# Variants of a minibinder against a PD(D/E)XK endonuclease domain-containing protein

The target was a PD(D/E)XK endonuclease domain-containing protein.

Target sequence: MLKDEKRKTGDCGEFLVLYDLTKKGFELFAPMNNGSLIDIVAIKNDTSFKIQVKASNKILNDKLVFDIRRSNNVYSENSFDVLALVDTVNNKVAYLKWEEMYSRSTIKMRTSDYNRNFHSPHTTVHYFDDHLEFPFRVNEPDILVAH

Starting binder and first template: MLEYDEEYLRSADSREEAERKVVGNIDRNLEFVVNAMGIEDEEEREEFRETLLEMIKNMPKIQLFRFAKLAVKAAEFFQELKEERER

Predicted complex (target, then binder):
């Protein structure tokens, strides 16, 4: 049924984010409580980030569509730090700062460079592949300080 | 076929025993998972396994069981997508 496929897509998305962030050097934790607005807590170099995961397996007209508003959760600007958007067809994860996206009900991400040059200069278009890196700088020990 | 036995995994008496069971489960299912995900390079497959082991390294016992269940569900979904593309 549609509900079971949506759950499977979400489970796949969570797995891919856990995997990708482990490759990026994060230590990962999941909340114990049901109903948390946070799917993952990622820690690196004593810095922690609260992460929400949204997954999609539908690419229509070169776009992935993520429906943020359709969750029944009441999100505020400070509910979490990072929105992880998962393309479960191509096994990719995009990372967005939540503070930049909290007012949106839907996020659309282009999956290719086709038509990149056709967009009006007055239109902001998000390309999935522009966001594959973690959006916050995670401090590493500063070797220069060790002089 | 994927091998997941919830009763076997939950029967662990310690975190160390639970981890050994989950690692064994990873190793038994690794070929299926990497094939379903389309990972063909041997070096990449080794990295995938090592990353999975790193993911579980600090998980408490209850999280290990949640991870094992999540990994099986994700692998089944990857296989379903692969089969749909190959029809």

All structures and outcomes described here were predicted by computation, not measured.

Design 1. Ile62→Pro, in helix 4 of the binder, was predicted to leave binding about the same. Isoleucine had no consistent partner, whereas proline lay against target Met32, and binder Gln63 and Arg66 picked up target Phe29 and Ala30, respectively. The added contacts brought no net advantage, and the template stood.

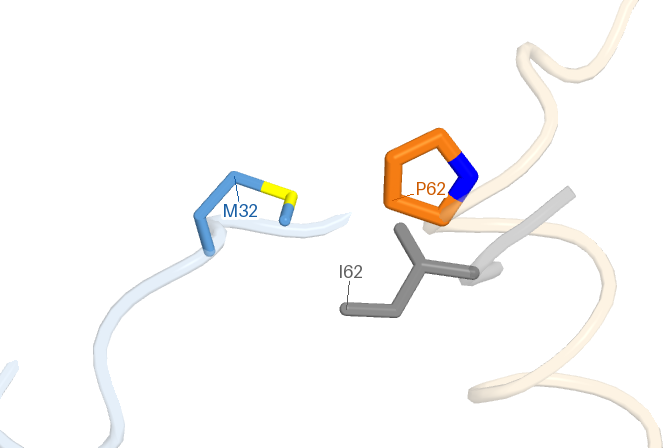
Ile62→Pro beside target Met32, with the old side chain in gray, the new one in orange and the target in blue. In every panel, a dashed line is a polar contact in that particular model; a bond that most other predictions lack is treated as absent in the text.

Design 2. Glu54→Ala, in helix 3, was expected to bind much like the template. Glutamate rested against target Thr22, which alanine only grazed, while binder Arg85 gained a hydrogen bond to the backbone of target Val89. The long acidic side chain appeared dispensable, but the change was not kept.

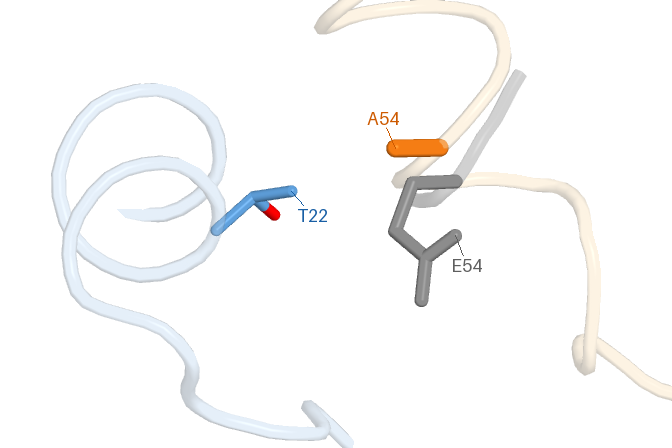
Glu54→Ala with target Thr22.

Design 3. Ile62→Val made no appreciable difference to predicted binding and was set aside. Neither branched side chain held a steady contact with the target, which probably explained the indifference to losing one carbon.

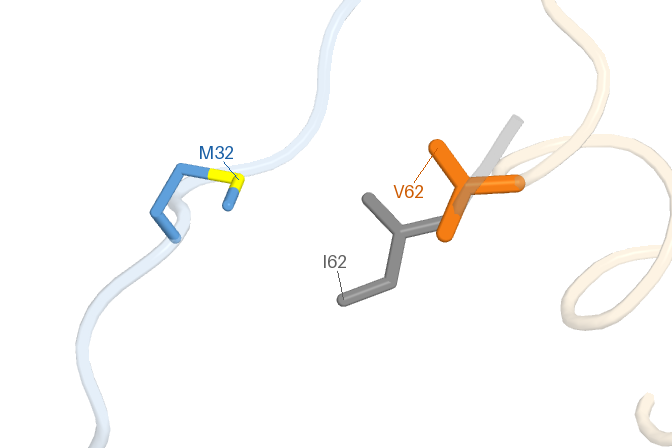
Ile62→Val and target Met32.

Design 4. With Leu52→Val, in helix 3, the complex was predicted to be about as stable as before. Leucine met target Phe15, and valine met target Tyr19 instead. One aromatic neighbor apparently substituted for the other, and the template was retained.

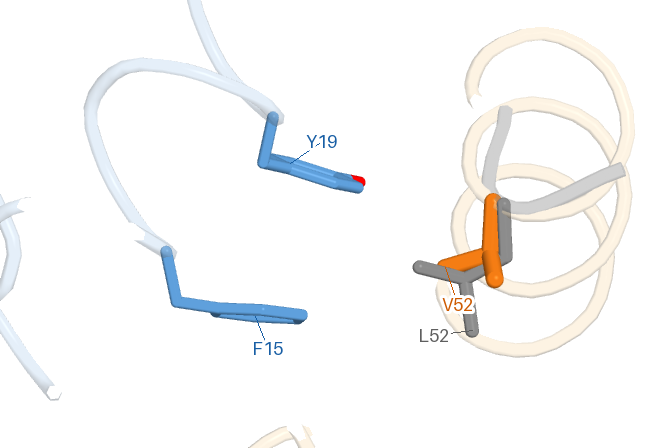
Leu52→Val with target Phe15 and Tyr19.

Design 5. Phe48→Leu, also in helix 3, was predicted to diminish binding. The template's phenylalanine lay against the rings of target Phe15 and Tyr19. The variant could not be placed reliably on the target, so its contacts were unknown, but leucine may have offered too little surface to span both rings.

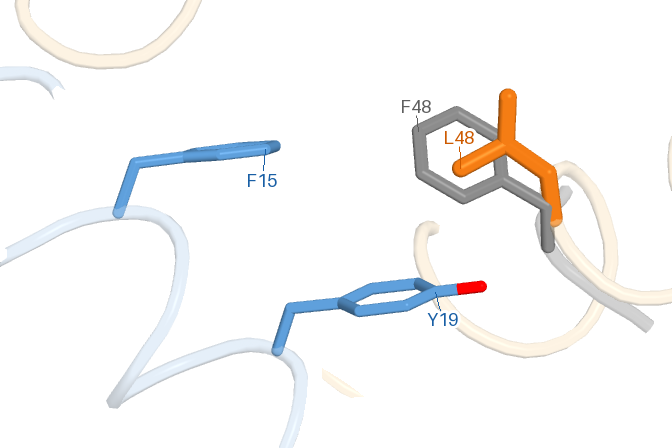
Phe48→Leu beside target Phe15 and Tyr19.

Design 6. Leu70→Ser, in helix 4, was predicted to destabilize the complex greatly. Leucine fitted against target Asp11, Glu14 and Phe15, whereas the serine design had no dependable binding geometry. A small polar residue presumably could not replace leucine's nonpolar contact with the ring and the carbon portions of the two acids.

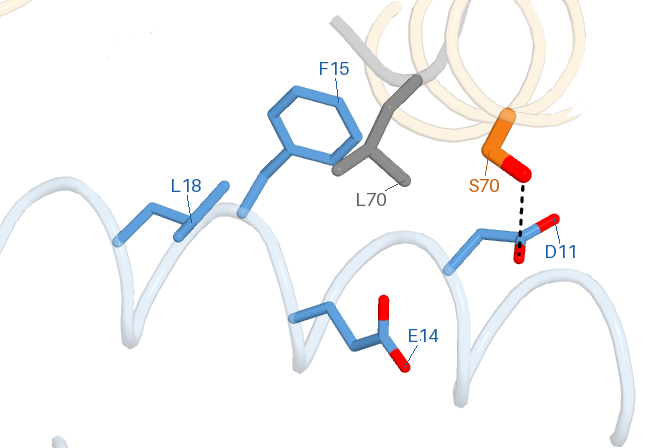
Leu70→Ser among target Asp11, Glu14, Phe15 and Leu18.

Design 7. The Leu52→Phe design was expected to be a far weaker binder. Leucine had touched target Phe15, and no trustworthy arrangement emerged for its replacement. Since the smaller valine had been tolerated, crowding by the rigid ring was a plausible cause.

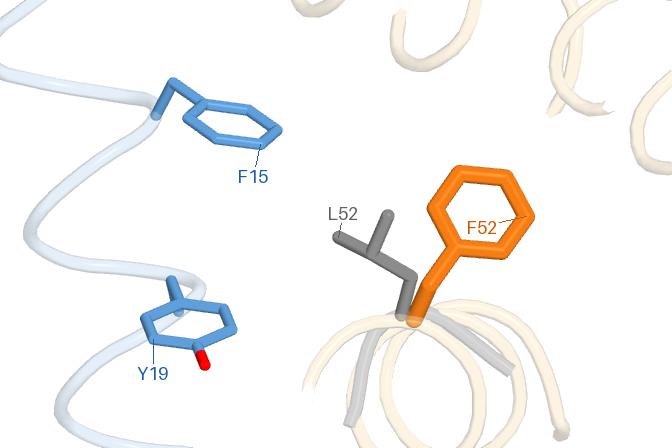
Leu52→Phe with target Phe15 and Tyr19.

Design 8. With Leu70→Arg, the binder was predicted to bind far worse. Arginine could in principle pair with target Asp11 or Glu14, but the modelled complex was too uncertain to assign contacts. The result suggested that leucine's fit beside target Phe15 mattered more than matching the nearby charges.

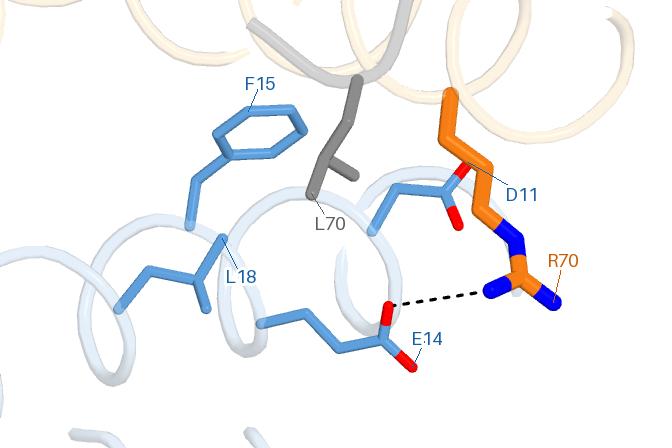
Leu70→Arg among target Asp11, Glu14, Phe15 and Leu18.

Design 9. Ala71→Tyr, in helix 4, was predicted to boost binding greatly, and this design became the template. Both residues contacted target Phe15, but tyrosine probably filled space that a methyl group had left open. Elsewhere, binder Glu47 gained a salt bridge to target Lys23, and binder Phe78 parted from target Asn91.

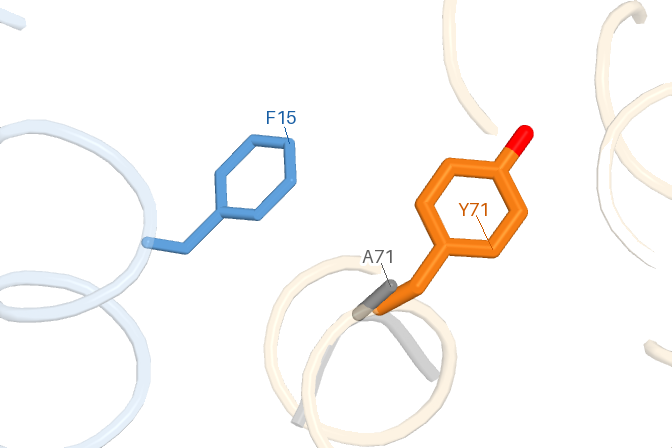
Ala71→Tyr beside target Phe15.

Design 10. Ala74→Leu, one helical turn along from the new tyrosine, was predicted to diminish binding sharply. In this template alanine touched only target Phe15, while leucine also reached Asp11 and Cys12. However, binder Phe48 lost target Phe15, binder Leu70 lost target Glu14, and the bridge to target Lys23 opened. The extra bulk seemed to disturb the seating of both helices.

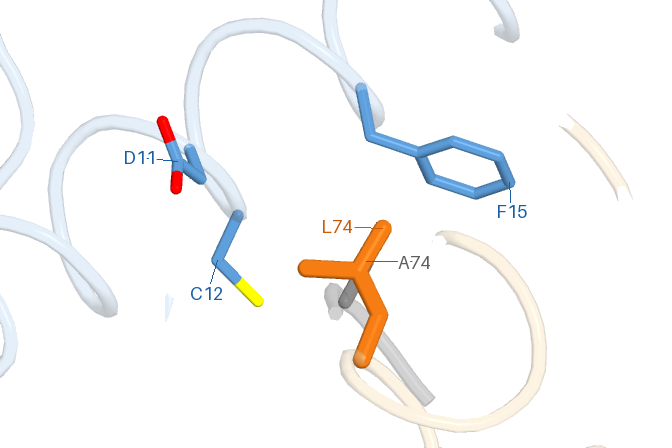
Ala74→Leu with target Asp11, Cys12 and Phe15.

Design 11. A far weaker binder was expected from Phe78→Asp, in helix 4. Phenylalanine covered target Cys12, Phe15 and Leu16, whereas aspartate merely brushed Thr88 and Asn91. The bridge to target Lys23 vanished, as did a hydrogen bond from binder Asn58 to target Glu27. A short, charged side chain was probably a poor cover for this hydrophobic patch.

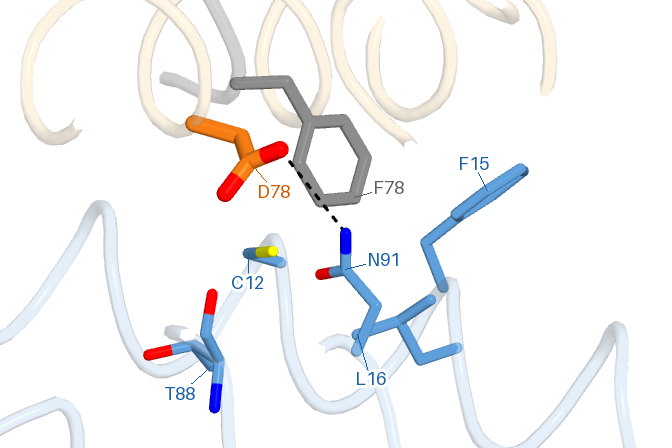
Phe78→Asp with target Cys12, Phe15, Leu16, Thr88 and Asn91.

Design 12. Ala74→Arg was predicted to destabilize the complex severely. Arginine kept alanine's contact with target Phe15, added Cys12 and Leu16, and hydrogen-bonded to Asn91, while binder Phe77 reached target Thr88. Yet binder Phe78 lost target Cys12 and Phe15, and the bridge to target Lys23 broke. Like leucine, arginine appeared to gain its contacts at its neighbors' expense.

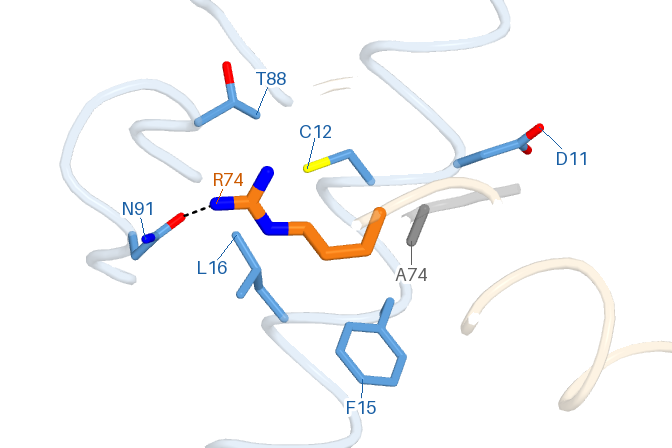
Ala74→Arg among target Asp11, Cys12, Phe15, Leu16, Thr88 and Asn91.

Design 13. Glu47→Gln, in helix 3, left predicted binding essentially unchanged and was not adopted. Glutamine gave up the salt bridge to target Lys23 and only skimmed target Tyr19. The bridge therefore seemed to contribute little, making it an unlikely explanation for the large effects in designs 9 to 12.

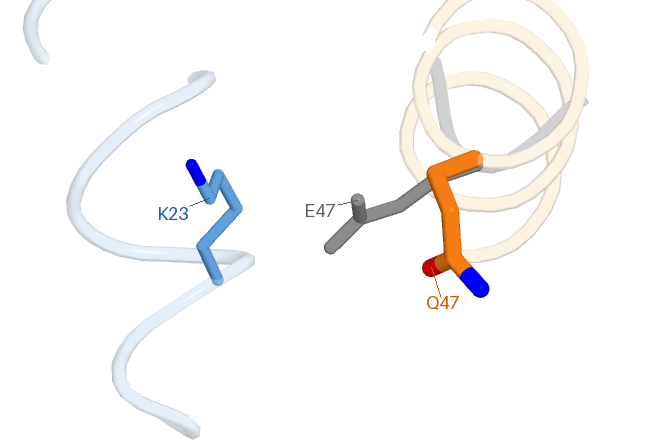
Glu47→Gln beside target Lys23.

Design 14. The design carrying Phe77→Leu, in helix 4, was predicted to bind worse. Both side chains lay against target Lys8, Thr9 and Cys12, although the hydrogen bond between binder Asn58 and target Glu27 was lost. The local contacts did not explain the decline.

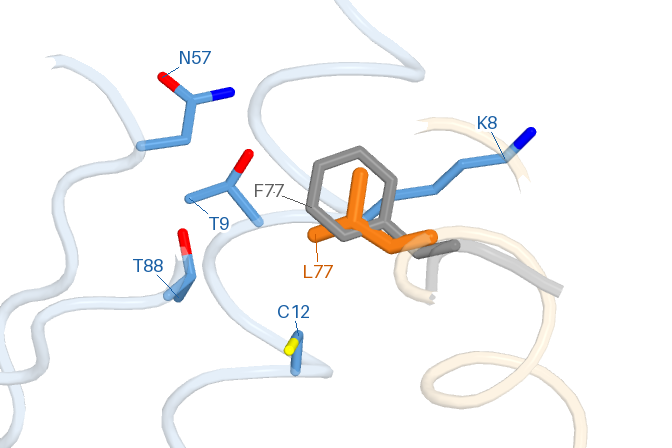
Phe77→Leu with target Lys8, Thr9, Cys12, Asn57 and Thr88.

Design 15. Arg66→Phe, in helix 4, was predicted to stabilize the complex and joined Tyr71 in the template. Arginine had only glancing contact with target Glu14, Ala30 and Pro31. Phenylalanine settled against Ala30, and binder Leu52 gained target Tyr19. A flat nonpolar ring plausibly suited the alanine better than a flexible charged chain did.

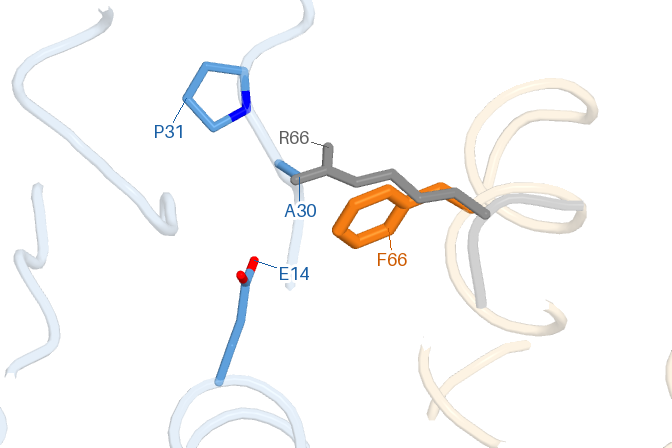
Arg66→Phe near target Glu14, Ala30 and Pro31.

Design 16. Tyr71→Phe was expected to give a weaker binder. The ring still met target Phe15, but binder Leu52 lost target Tyr19, binder Phe67 lost target Phe15, and binder Lys73 lost its salt bridge to target Asp11. Tyrosine's hydroxyl had no identified partner on the target, so it may have helped by positioning the surrounding side chains.

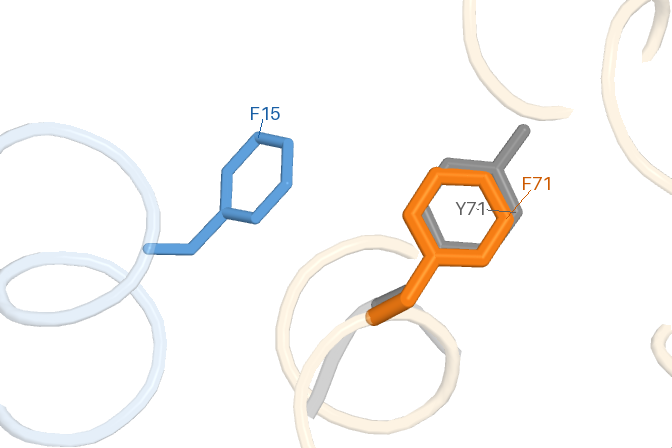
Tyr71→Phe beside target Phe15.

Design 17. Leu70→Val was predicted to diminish binding greatly. Where leucine had engaged target Asp11, Glu14 and Phe15, valine scarcely reached Phe15. Binder Phe67 also lost that ring and binder Lys73 its bridge to Asp11, although binder Arg85 gained target Val89. Taken with serine and arginine, valine suggested that the site needed leucine's reach as well as its nonpolar character.

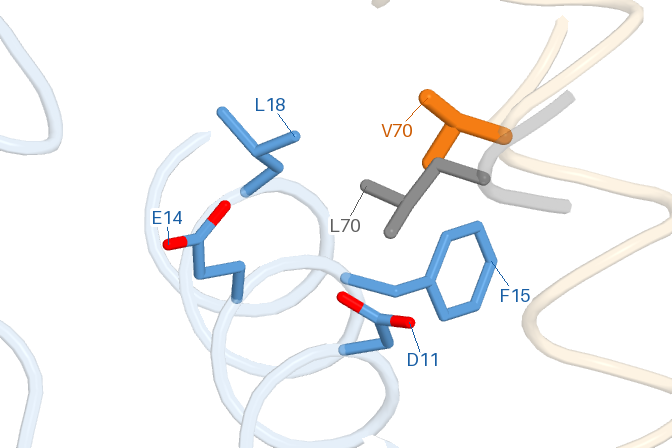
Leu70→Val among target Asp11, Glu14, Phe15 and Leu18.

Design 18. The Phe77→Glu design was predicted to bind better and became the template. Glutamate kept the contacts with target Lys8, Thr9 and Cys12, added Asp11, and hydrogen-bonded to the backbone of Asp11 and Cys12. These residues lay near the start of a target helix, where free backbone NH groups commonly welcome a carboxylate. Such bonds, unavailable to phenylalanine or leucine side chains, may have outweighed the like charge of target Asp11 and the loss of salt bridges from binder Lys73 and Glu80 to target Asp11 and Lys8. Binder Ala74 also gained target Cys12, and binder Leu81 gained target Thr9.

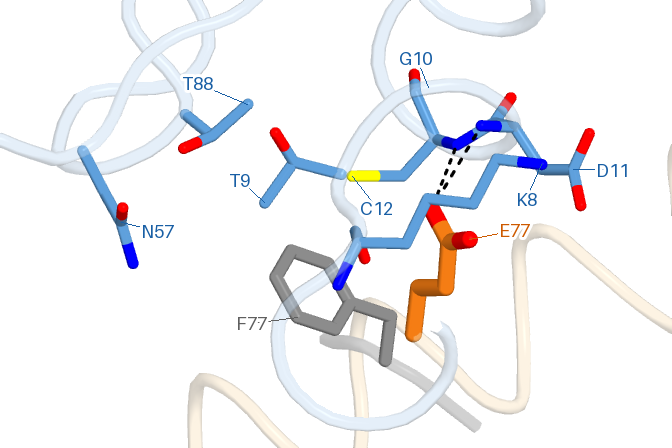
Phe77→Glu with target Lys8, Thr9, Gly10, Asp11 and Cys12.

Design 19. Asn58→Arg, in the loop between helices 3 and 4, was predicted neither to boost nor to diminish binding appreciably. Arginine rested against target Glu27 without asparagine's hydrogen bond, and binder Glu84 formed a salt bridge to target Arg7. The exchange appeared roughly even, and the template stood.

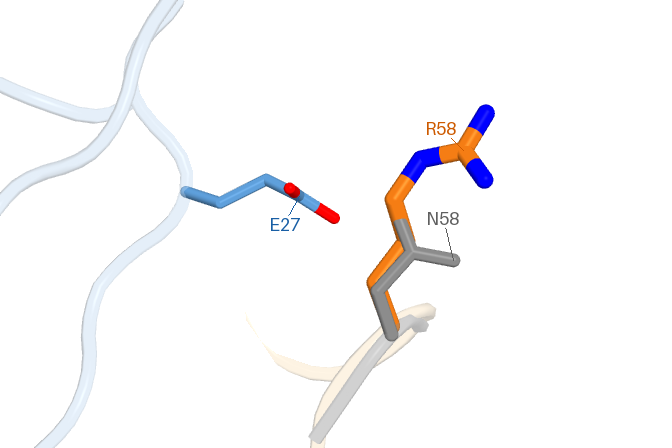
Asn58→Arg beside target Glu27.

The best overall was design 18, which carried Arg66→Phe/Ala71→Tyr/Phe77→Glu. Its interface was modelled with confidence, and it was expected to be a far stronger binder than the starting design.

Final sequence: MLEYDEEYLRSADSREEAERKVVGNIDRNLEFVVNAMGIEDEEEREEFRETLLEMIKNMPKIQLFFFAKLYVKAAEEFQELKEERER

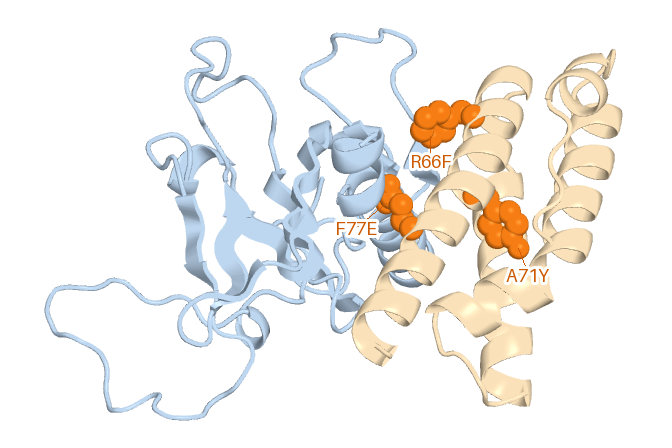
The final complex, with the target in pale blue, the binder in pale orange and the side chains that differ from the start as orange spheres.

For this target, the predictions favored a closely fitted, largely hydrophobic shell around target Phe15, built from binder helices 3 and 4. On the binder, that meant aromatic rings at 48 and 78, leucine at 70, and tyrosine in preference to alanine or phenylalanine at 71. Alanine was favored at 74, and either leucine or valine served at 52. At the edges, the predictions preferred binder Phe66 against target Ala30, and binder Glu77 against the backbone at the start of the target helix. Binder positions 47, 54, 58 and 62 were insensitive to the changes tried.

The predictions disfavored added bulk at binder positions 52 and 74, shorter or charged residues at 70, aspartate at 78, and leucine at 48 or 77. Individual salt bridges appeared expendable, and extra contacts did not pay when they displaced the packing around target Phe15.